# Substitutions in an antibody Fv against a Hypocreales protein

The target is a glutathione-dependent formaldehyde-activating enzyme domain-containing protein from Hypocreales.

Target sequence: MTTLKPKYKPFPMNLLSQPDNNLQTYTGNCHCGHIQFTVTISPPFPEHQVASCNCSICRRNGYLLIYPLRENVTITKGDGQEGQYRFNRRKATHKFCGRCGSSVFVDFNGQEAKDVIGVNVRLLNGVDLDDLALRFVDGASHPGEYRVD

Starting Fv, with VH and VL each numbered sequentially: VH: DVQLQESGPSLVKPSQTLSLTCSVTGDSISKGSWSWIRKFPGNRLEYMGYVSSTGKAYYNPSLKSRISITRDTSKNQYYLDLNSVTTEDTATYYCANPGLGYWGQGTLVTVSA VL: DIVLTQSPATLSVTPGNSVSLSCRASQSVIIVLHWYQQKSHESPRLLIKFTNKLASGIPSRFSGSGSGTDFTLSINSVETEDFGMYFCQQSLNNRTTFGGGTKLEIK

Predicted structure:
């Protein structure tokens, strides 16, 4: 547990794009370029809140996540070619590039109230990773088990 | 109603620093991104850079290290400094938030001896 | 940088006729392309955002279409107030560039 925990919040359902005229589109790719995509959000970075979750998978993958509606994400190369990982009773599918290992998406498989997809901001072009509006999410205290056997 | 107004000198000598102020009314510059754009003789537009909601500035690489964009949220103003100007920097300078469609009236700055 | 090439450089039209202005990008900008009008001695005025969404207060005779690299601004039944410069702008990855402009003038 880090000293940042006092500001941790539940899963940030309010990180969806605003439906106003302040939209921005970003391209993204894994390191090797096998997976390429676009995402449209509102507001643009750095105002767009980015989830920094402390749960076991997020800390290991180094996720910085946004949750656009799936319709606002277009995979332009490598669709259906992602590596996939699920664990325990979690319903999310973690998608990554099988060639370079970049962590790309968290796919909730349509099981959220809105059909959102988690997108790793670290893969986006035109984003200053040192200038993000981070929201710290307490996934580590969420019920469920993570064990290494 | 959002209004942007440029102010500063209309004539600058070569090698000097061009300094402009944008005064914003009707919205807070502490949110959004606030830009400088210039139009050269011959109608070519160039995006110069912006200051973000955190106060960090981002610049067109073609202007390299000679540009600085800063802000003062207490005055609701943001600023352009362009160092080491030449006659090629003669242009109409606009402050703008183009994503929201806000533009100042523009101010012509002539660089000549 | 993404280069935007507008054509034609000048377009002469008789009021009442319709015109189309072209903007071509050196690489895909998806739909992140905007159109501005600038009349003499005025600041640019946003006409269309994100390819085909009319900005507030813009007459419906203006429309936009396209995707990827090829974009069109259409003006149905040009009015005398429409003469002036038209610029396209892209902002993909928050890296803004402008086209060279098309001058719309009376024939």
């Amino acid at each position: 547990m880090t000293t940042l925990k006092p500001k941790y919040k539940p899963f940030p359902m309010n990180l969806l794009s605003q439906p106003d005229n302040n939209l921005q589109t970003y391209t993204g790719n894994c390191h090797c370029g096998h997976i390429q995509f676009t995402v449209t959000i509102s507001p643009p970075f750095p105002e767009h809140q980015v989830a920094s979750c402390n749960c076991s998978i997020c800390r290991r993958n180094g996720y910085l996540l946004i949750y656009p509606l799936r319709e606002n994400v277009t995979i332009t190369k490598g669709d259906g070619q992602e590596g996939q990982y699920r664990f325990n009773r979690r319903k999310a599918t973690h998608k990554f590039c099988g060639r370079c290992g970049s962590s790309v998406f968290v796919d909730f498989n349509g099981q959220e109230a809105k059909d959102v997809i988690g997108v790793n901001v670290r893969l986006l072009n035109g984003v200053d990773l040192d200038d993000l509006a981070l929201r710290f999410v307490d996934g580590a205290s969420h019920p469920g088990e993570y064990r290494v056997d | 109603d959002v209004q942007l107004q440029e102010s500063g000198p209309s004539l600058v000598k070569p090698s000097q620093t061009l300094s402009l102020t944008c005064s914003v009314t009707g919205d807070s510059i502490s949110k959004g991104s606030w830009s400088w754009i210039r139009k050269f003789p011959g109608n070519r537009l160039e995006y110069m850079g912006y200051v973000s909601s955190t106060g960090k500035a981002y610049y067109n690489p073609s202007l390299k290290s000679r540009i600085s964009i800063t802000r003062d949220t207490s005055k609701n103003q943001y600023y352009l400094d362009l160092n080491s100007v030449t006659t090629e920097d003669t242009a109409t300078y606009y402050c703008a938030n183009p994503g929201l469609g806000y533009w100042g009236q523009g101010t012509l700055v002539t660089v000549s001896a | 940088d993404i280069v935007l090439t507008q054509s034609p450089a000048t377009l002469s039209v008789t009021p009442g006729n319709s015109v189309s202005l072209s903007c071509r990008a050196s690489q895909s900008v998806i739909i992140v392309l905007h159109w501005y009008q600038q009349k003499s001695h005025e600041s640019p005025r946003l006409l269309i955002k994100f390819t085909n969404k009319l900005a507030s207060g813009i007459p419906s005779r203006f429309s936009g279409s396209g995707s990827g690299t090829d974009f069109t601004l259409s003006i149905n039944s040009v009015e005398t107030e429409d003469f002036g410069m038209y610029f396209c702008q892209q902002s993909l990855n928050n890296r803004t560039t402008f086209g060279g402009g098309t001058k719309l003038e009376i024939k």

All structures and outcomes here come from a structural model, so they are plausible predictions that have not been checked by measurement.

## VH S to I at position 53, VL S to N at position 91

Combining S to I at VH position 53 with S to N at VL position 91 is predicted to impair binding. In CDR-H2, S53 rests against target E47, and the larger I53 also reaches target P43. In CDR-L3, S91 hydrogen bonds through its backbone to target Q24, whereas N91 only grazes that region.

The Fv shifts, gaining hydrogen bonds from VH S33 to target N22 and from VH S52 to target E47. However, VH G32 loses its backbone bond to E47, and VH S52 and T54 leave target P46. Bulk at 53 may force the move, though neither substitution is isolated.

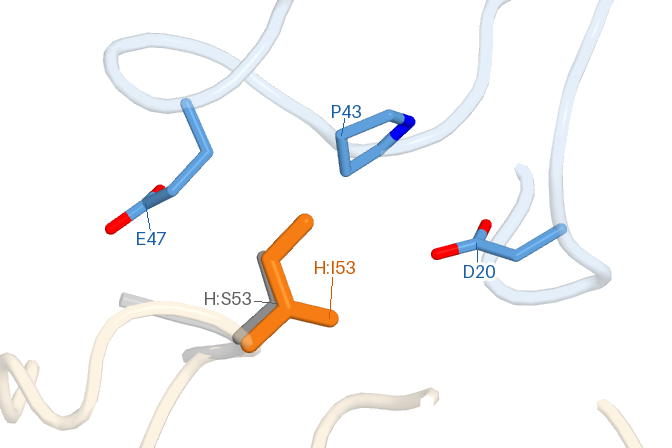
VH S to I at position 53, with the old binder laid onto the new pose, the old side chain gray, the new one orange and target D20, P43 and E47 blue. Only one of the repeated predictions is pictured each time, with dashes for its possible hydrogen bonds; the description keeps to bonds found in a majority of the models.

## VH S to A at position 53

With S to A at VH position 53, predicted affinity is about the same, and the starting design remains the incumbent. Alanine lies against target E47 as serine does, which suggests that the hydroxyl is dispensable.

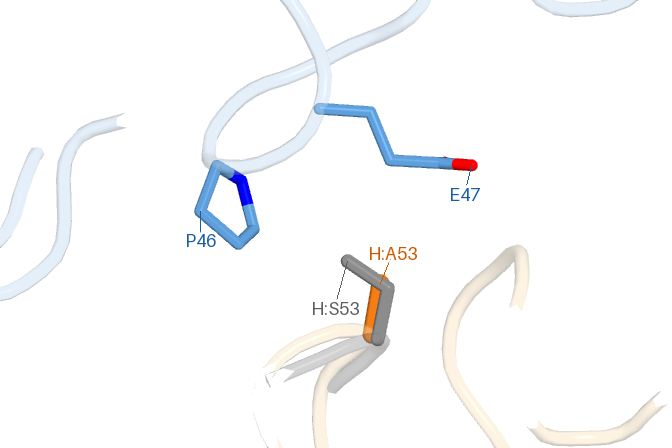
VH S to A at position 53, beside target P46 and E47.

## VH G to P at position 99

G to P at VH position 99 is expected to make little difference and is not kept. This CDR-H3 residue skims target N21 as glycine and N22 as proline. Proline restricts the backbone but gains no substantial contact here.

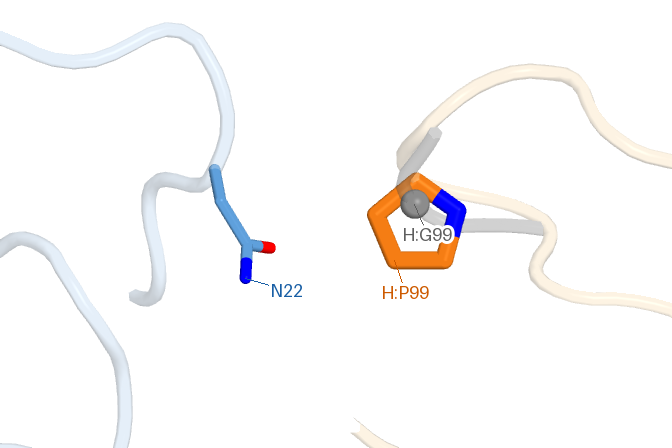
VH G to P at position 99, near target N22.

## VH S to I at position 53, VL S to A at position 91

The mutant with S to I at VH position 53 and S to A at VL position 91 is a far poorer predicted binder. It cannot be placed reliably, so the fate of the serines' contacts with target E47 and Q24 is unknown. VH I53 is shared with the first mutant, making it the natural suspect.

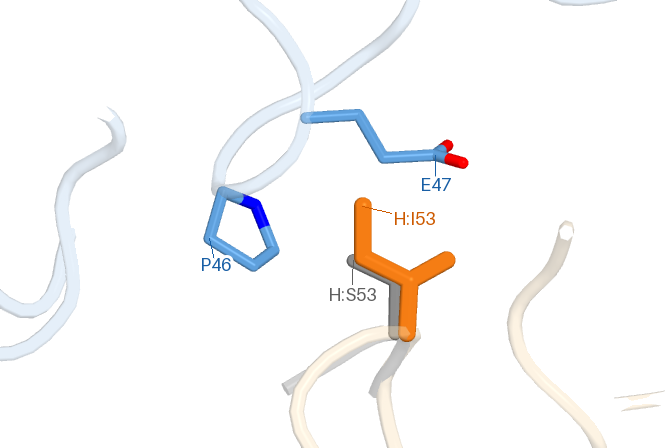
VH S to I at position 53, laid onto the earlier design's pose beside target P46 and E47.

## VL N to E at position 93

Predicted affinity decreases sharply with N to E at VL position 93. In CDR-L3, N93 pairs backbone to backbone with target T25, hydrogen bonds to the backbone and side chain of target T27, and nestles against T27 and N125. The mutant has no dependable pose. A longer, charged side chain that cannot donate a hydrogen bond probably fits this strand badly.

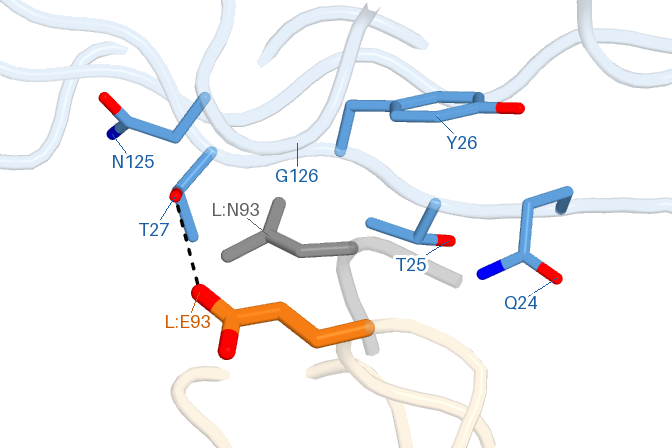
VL N to E at position 93, with target Q24 to T27, N125 and G126.

## VH S to L at position 53, VL K to N at position 49

S to L at VH position 53, together with K to N at VL position 49, is expected to hurt binding greatly. In the incumbent, S53 meets target E47, while framework K49 only brushes target N21. The mutant's placement is too uncertain to read. Crowding at 53 again fits, but losing the lysine may also matter.

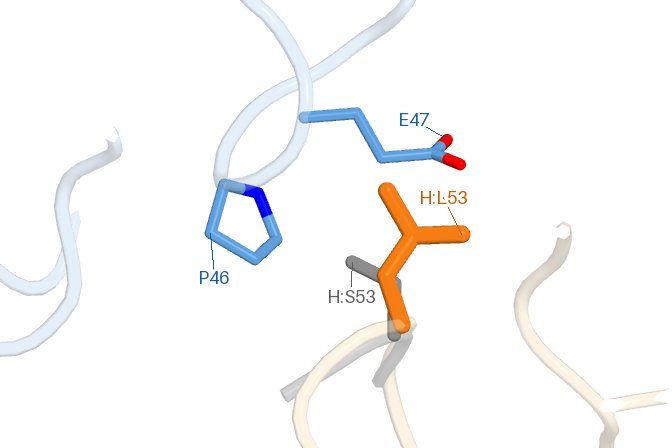
VH S to L at position 53, overlaid on the earlier design's pose with target P46 and E47.

## VH T to H at position 54, VL I to T at position 31

T to H at VH position 54 plus I to T at VL position 31 is predicted to improve binding, and this mutant becomes the incumbent. H54 keeps threonine's packing with target P46 and D131, still hydrogen bonds to D131, and adds contact with target A133. VL N93 loses its packing against target T27.

Position 31, in CDR-L1, makes no consistent target contact as either residue. It is tempting to credit the histidine, but this pair cannot separate the effects.

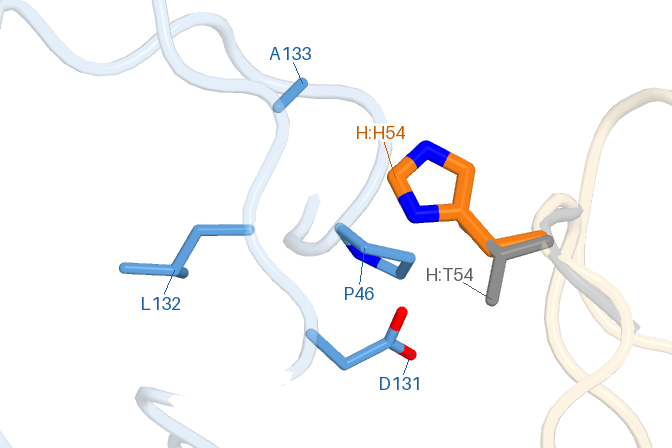
VH T to H at position 54, with target P46, D131, L132 and A133.

## VH H to T at position 54, VL S to N at position 91

Predicted affinity increases with H to T at VH position 54 and S to N at VL position 91. The new incumbent carries VL T31 and N91 with the original VH.

The contacts do not explain the gain. T54 retains target P46 and D131 but gives up A133, N91 trades serine's backbone bond to target Q24 for glancing contact, and VH S52 loses a hydrogen bond to D131. Still, H54 appears unnecessary, and N91 now looks less likely to have caused the first mutant's decline.

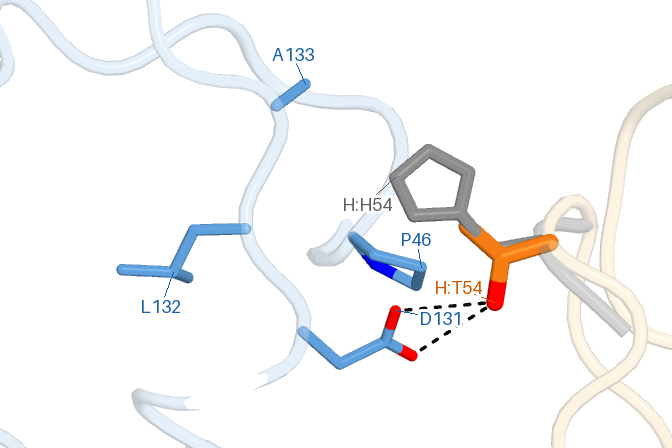
VH H to T at position 54, facing target P46 and D131 to A133.

## VH L to V at position 100, VL V to Y at position 32

L to V at VH position 100 with V to Y at VL position 32 gives a much poorer predicted binder. V100 still meets target N22, while Y32 keeps target T25 and adds packing and a hydrogen bond with T38. Target Q24 gains a backbone bond from VL N91 and loses its bond to VL N94. These contacts offer no clear reason for so large a drop, and they show that an added hydrogen bond guarantees nothing.

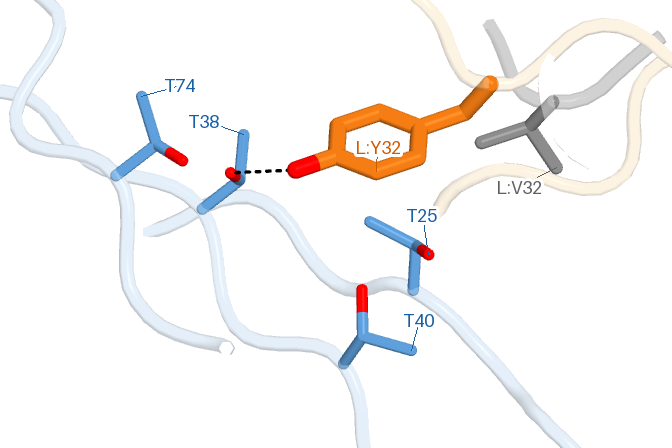
VL V to Y at position 32, with target T25, T38, T40 and T74.

## VL N to I at position 93

N to I at VL position 93 is predicted to impair binding severely. The asparagine's network with target T25, T27 and N125 gives way to an unresolved binding mode. Isoleucine branches close to the backbone and has no polar side-chain group, so both its shape and its chemistry may be unsuitable.

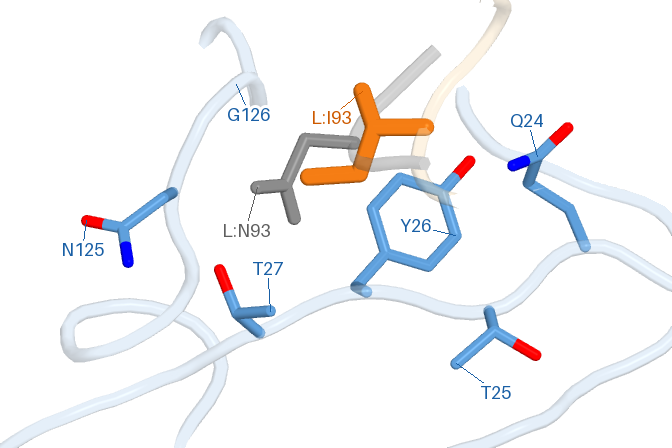
VL N to I at position 93, alongside target Q24 to T27, N125 and G126.

## VH K to R at position 56, VL N to S at position 91

Predicted affinity decreases steeply with K to R at VH position 56 and N to S at VL position 91. K56, in CDR-H2, forms a salt bridge with target D128, whereas R56 keeps only the packing against target D131. S91, like N91, only skims target Q24, and VL N94 loses its hydrogen bond there. The missing salt bridge is a plausible cause, but removing N91 may share the blame.

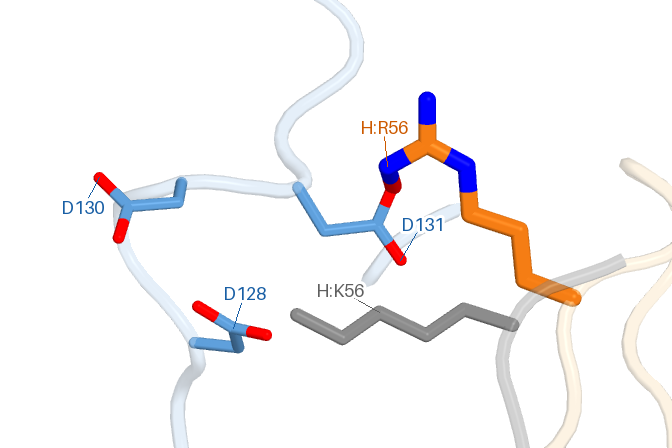
VH K to R at position 56, near target D128, D130 and D131.

## VH L to F at position 100, VL F to H at position 50

L to F at VH position 100 and F to H at VL position 50 leave predicted binding roughly level, so the incumbent stays. F100 loses leucine's contact with target N22, while H50, in CDR-L2, still leans on target L23. Target Q24 exchanges its bond to VL N94 for one to the VL N91 backbone. The N22 contact may be minor, or the changes may offset each other.

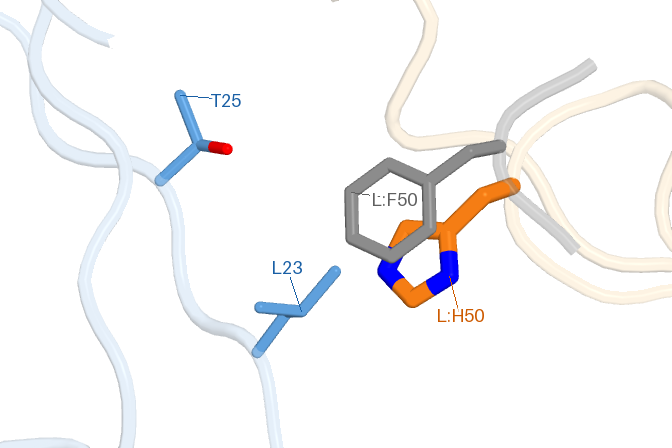
VL F to H at position 50, beside target L23 and T25.

## VL I to F at position 30

I to F at VL position 30 makes a better predicted binder and is carried forward. In CDR-L1, I30 contacts only target T38, but F30 spans target T27, T38 and T76. A broad ring probably suits these strand threonines, whose methyl groups offer nonpolar surface. VL N91 also gains backbone and side-chain hydrogen bonds to target Q24 as VL N94 loses its own.

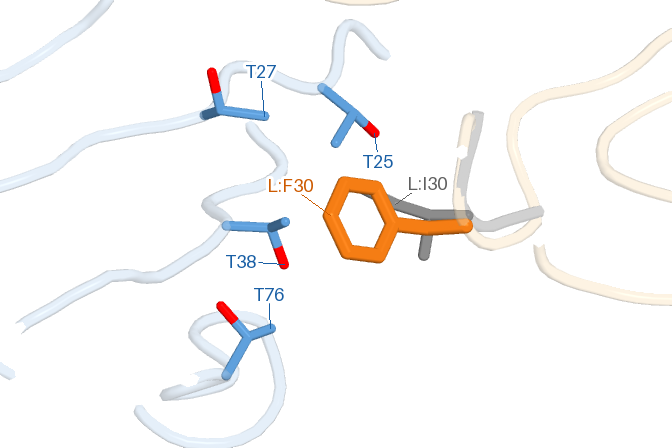
VL I to F at position 30, with target T25, T27, T38 and T76.

## VL N to T at position 93

N to T at VL position 93 is expected to hurt binding badly. Threonine preserves the hydrogen bonds to target T25 and T27 and the contact with N125, yet both it and VL F30 lack the incumbent's packing against T27. Alongside the glutamate and isoleucine results, this suggests that the site needs asparagine's shape as well as its hydrogen bonding.

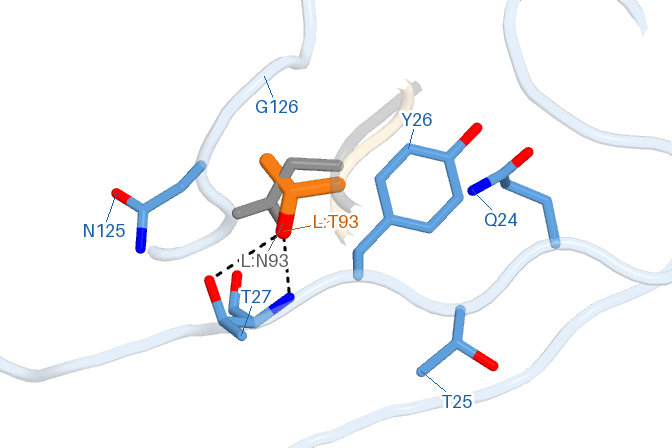
VL N to T at position 93, by target Q24 to T27, N125 and G126.

## VL N to D at position 94

Predicted affinity hardly moves with N to D at VL position 94, which is not adopted. N94 rests against target Q24, while D94 only brushes target Q24, Y26 and G126. With VL N91 bonding to Q24, position 94 seems to contribute little.

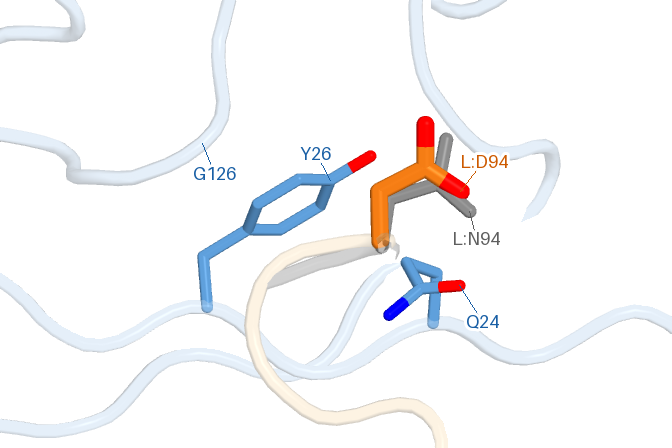
VL N to D at position 94, near target Q24, Y26 and G126.

## VH Y to R at position 58

Y to R at VH position 58 yields a comparable predicted binder, and the incumbent stands. In CDR-H2, Y58 lies against target D128 and hydrogen bonds to D128 and D131. R58 instead forms a salt bridge with D128, apparently an even trade on this acidic loop.

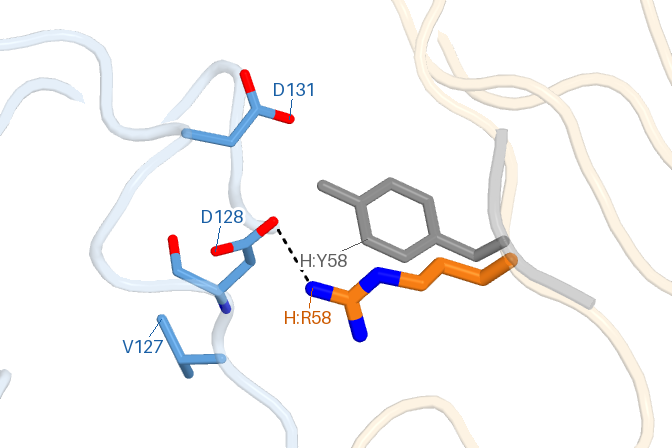
VH Y to R at position 58, with target V127, D128 and D131.

## The best design and what the predictions favor

The best design carries three VL substitutions: I to F at position 30, I to T at position 31 and S to N at position 91. It is a far better predicted binder than the start, with a confidently modelled interface.

Final sequence: VH: DVQLQESGPSLVKPSQTLSLTCSVTGDSISKGSWSWIRKFPGNRLEYMGYVSSTGKAYYNPSLKSRISITRDTSKNQYYLDLNSVTTEDTATYYCANPGLGYWGQGTLVTVSA VL: DIVLTQSPATLSVTPGNSVSLSCRASQSVFTVLHWYQQKSHESPRLLIKFTNKLASGIPSRFSGSGSGTDFTLSINSVETEDFGMYFCQQNLNNRTTFGGGTKLEIK

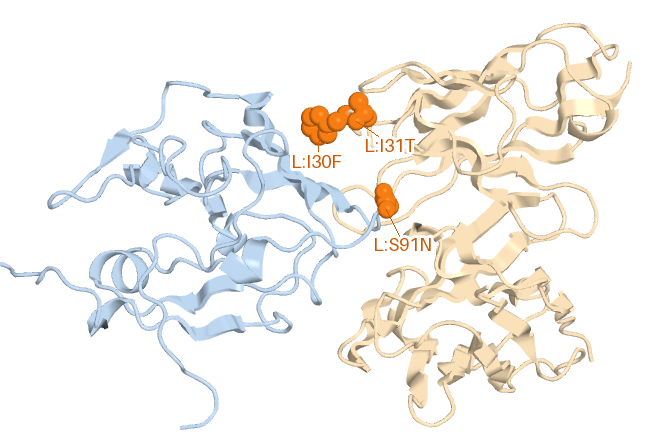
The final complex, with the target pale blue, the Fv pale orange and side chains that differ from the start as orange spheres.

Along the target's Q24 to T27 strand, the predictions favor asparagine at VL 93, supported by packing from VL V32 and L92. They also favor phenylalanine at VL 30 across the target's threonines. VL N91, which bonds to target Q24, and VL T31 belong to the favored combination, though neither is tested alone.

Against target D128 and D131, the predictions favor hydrogen bond donors and positive charge: T or H at VH 54, K at VH 56, and Y or R at VH 58. Beside target E47, they favor a small residue, S or A, at VH 53.

The clearest thing to avoid is replacing VL N93. On the weaker evidence of paired substitutions, the predictions also disfavor I or L at VH 53, VH R56 with VL S91, and VH V100 with VL Y32.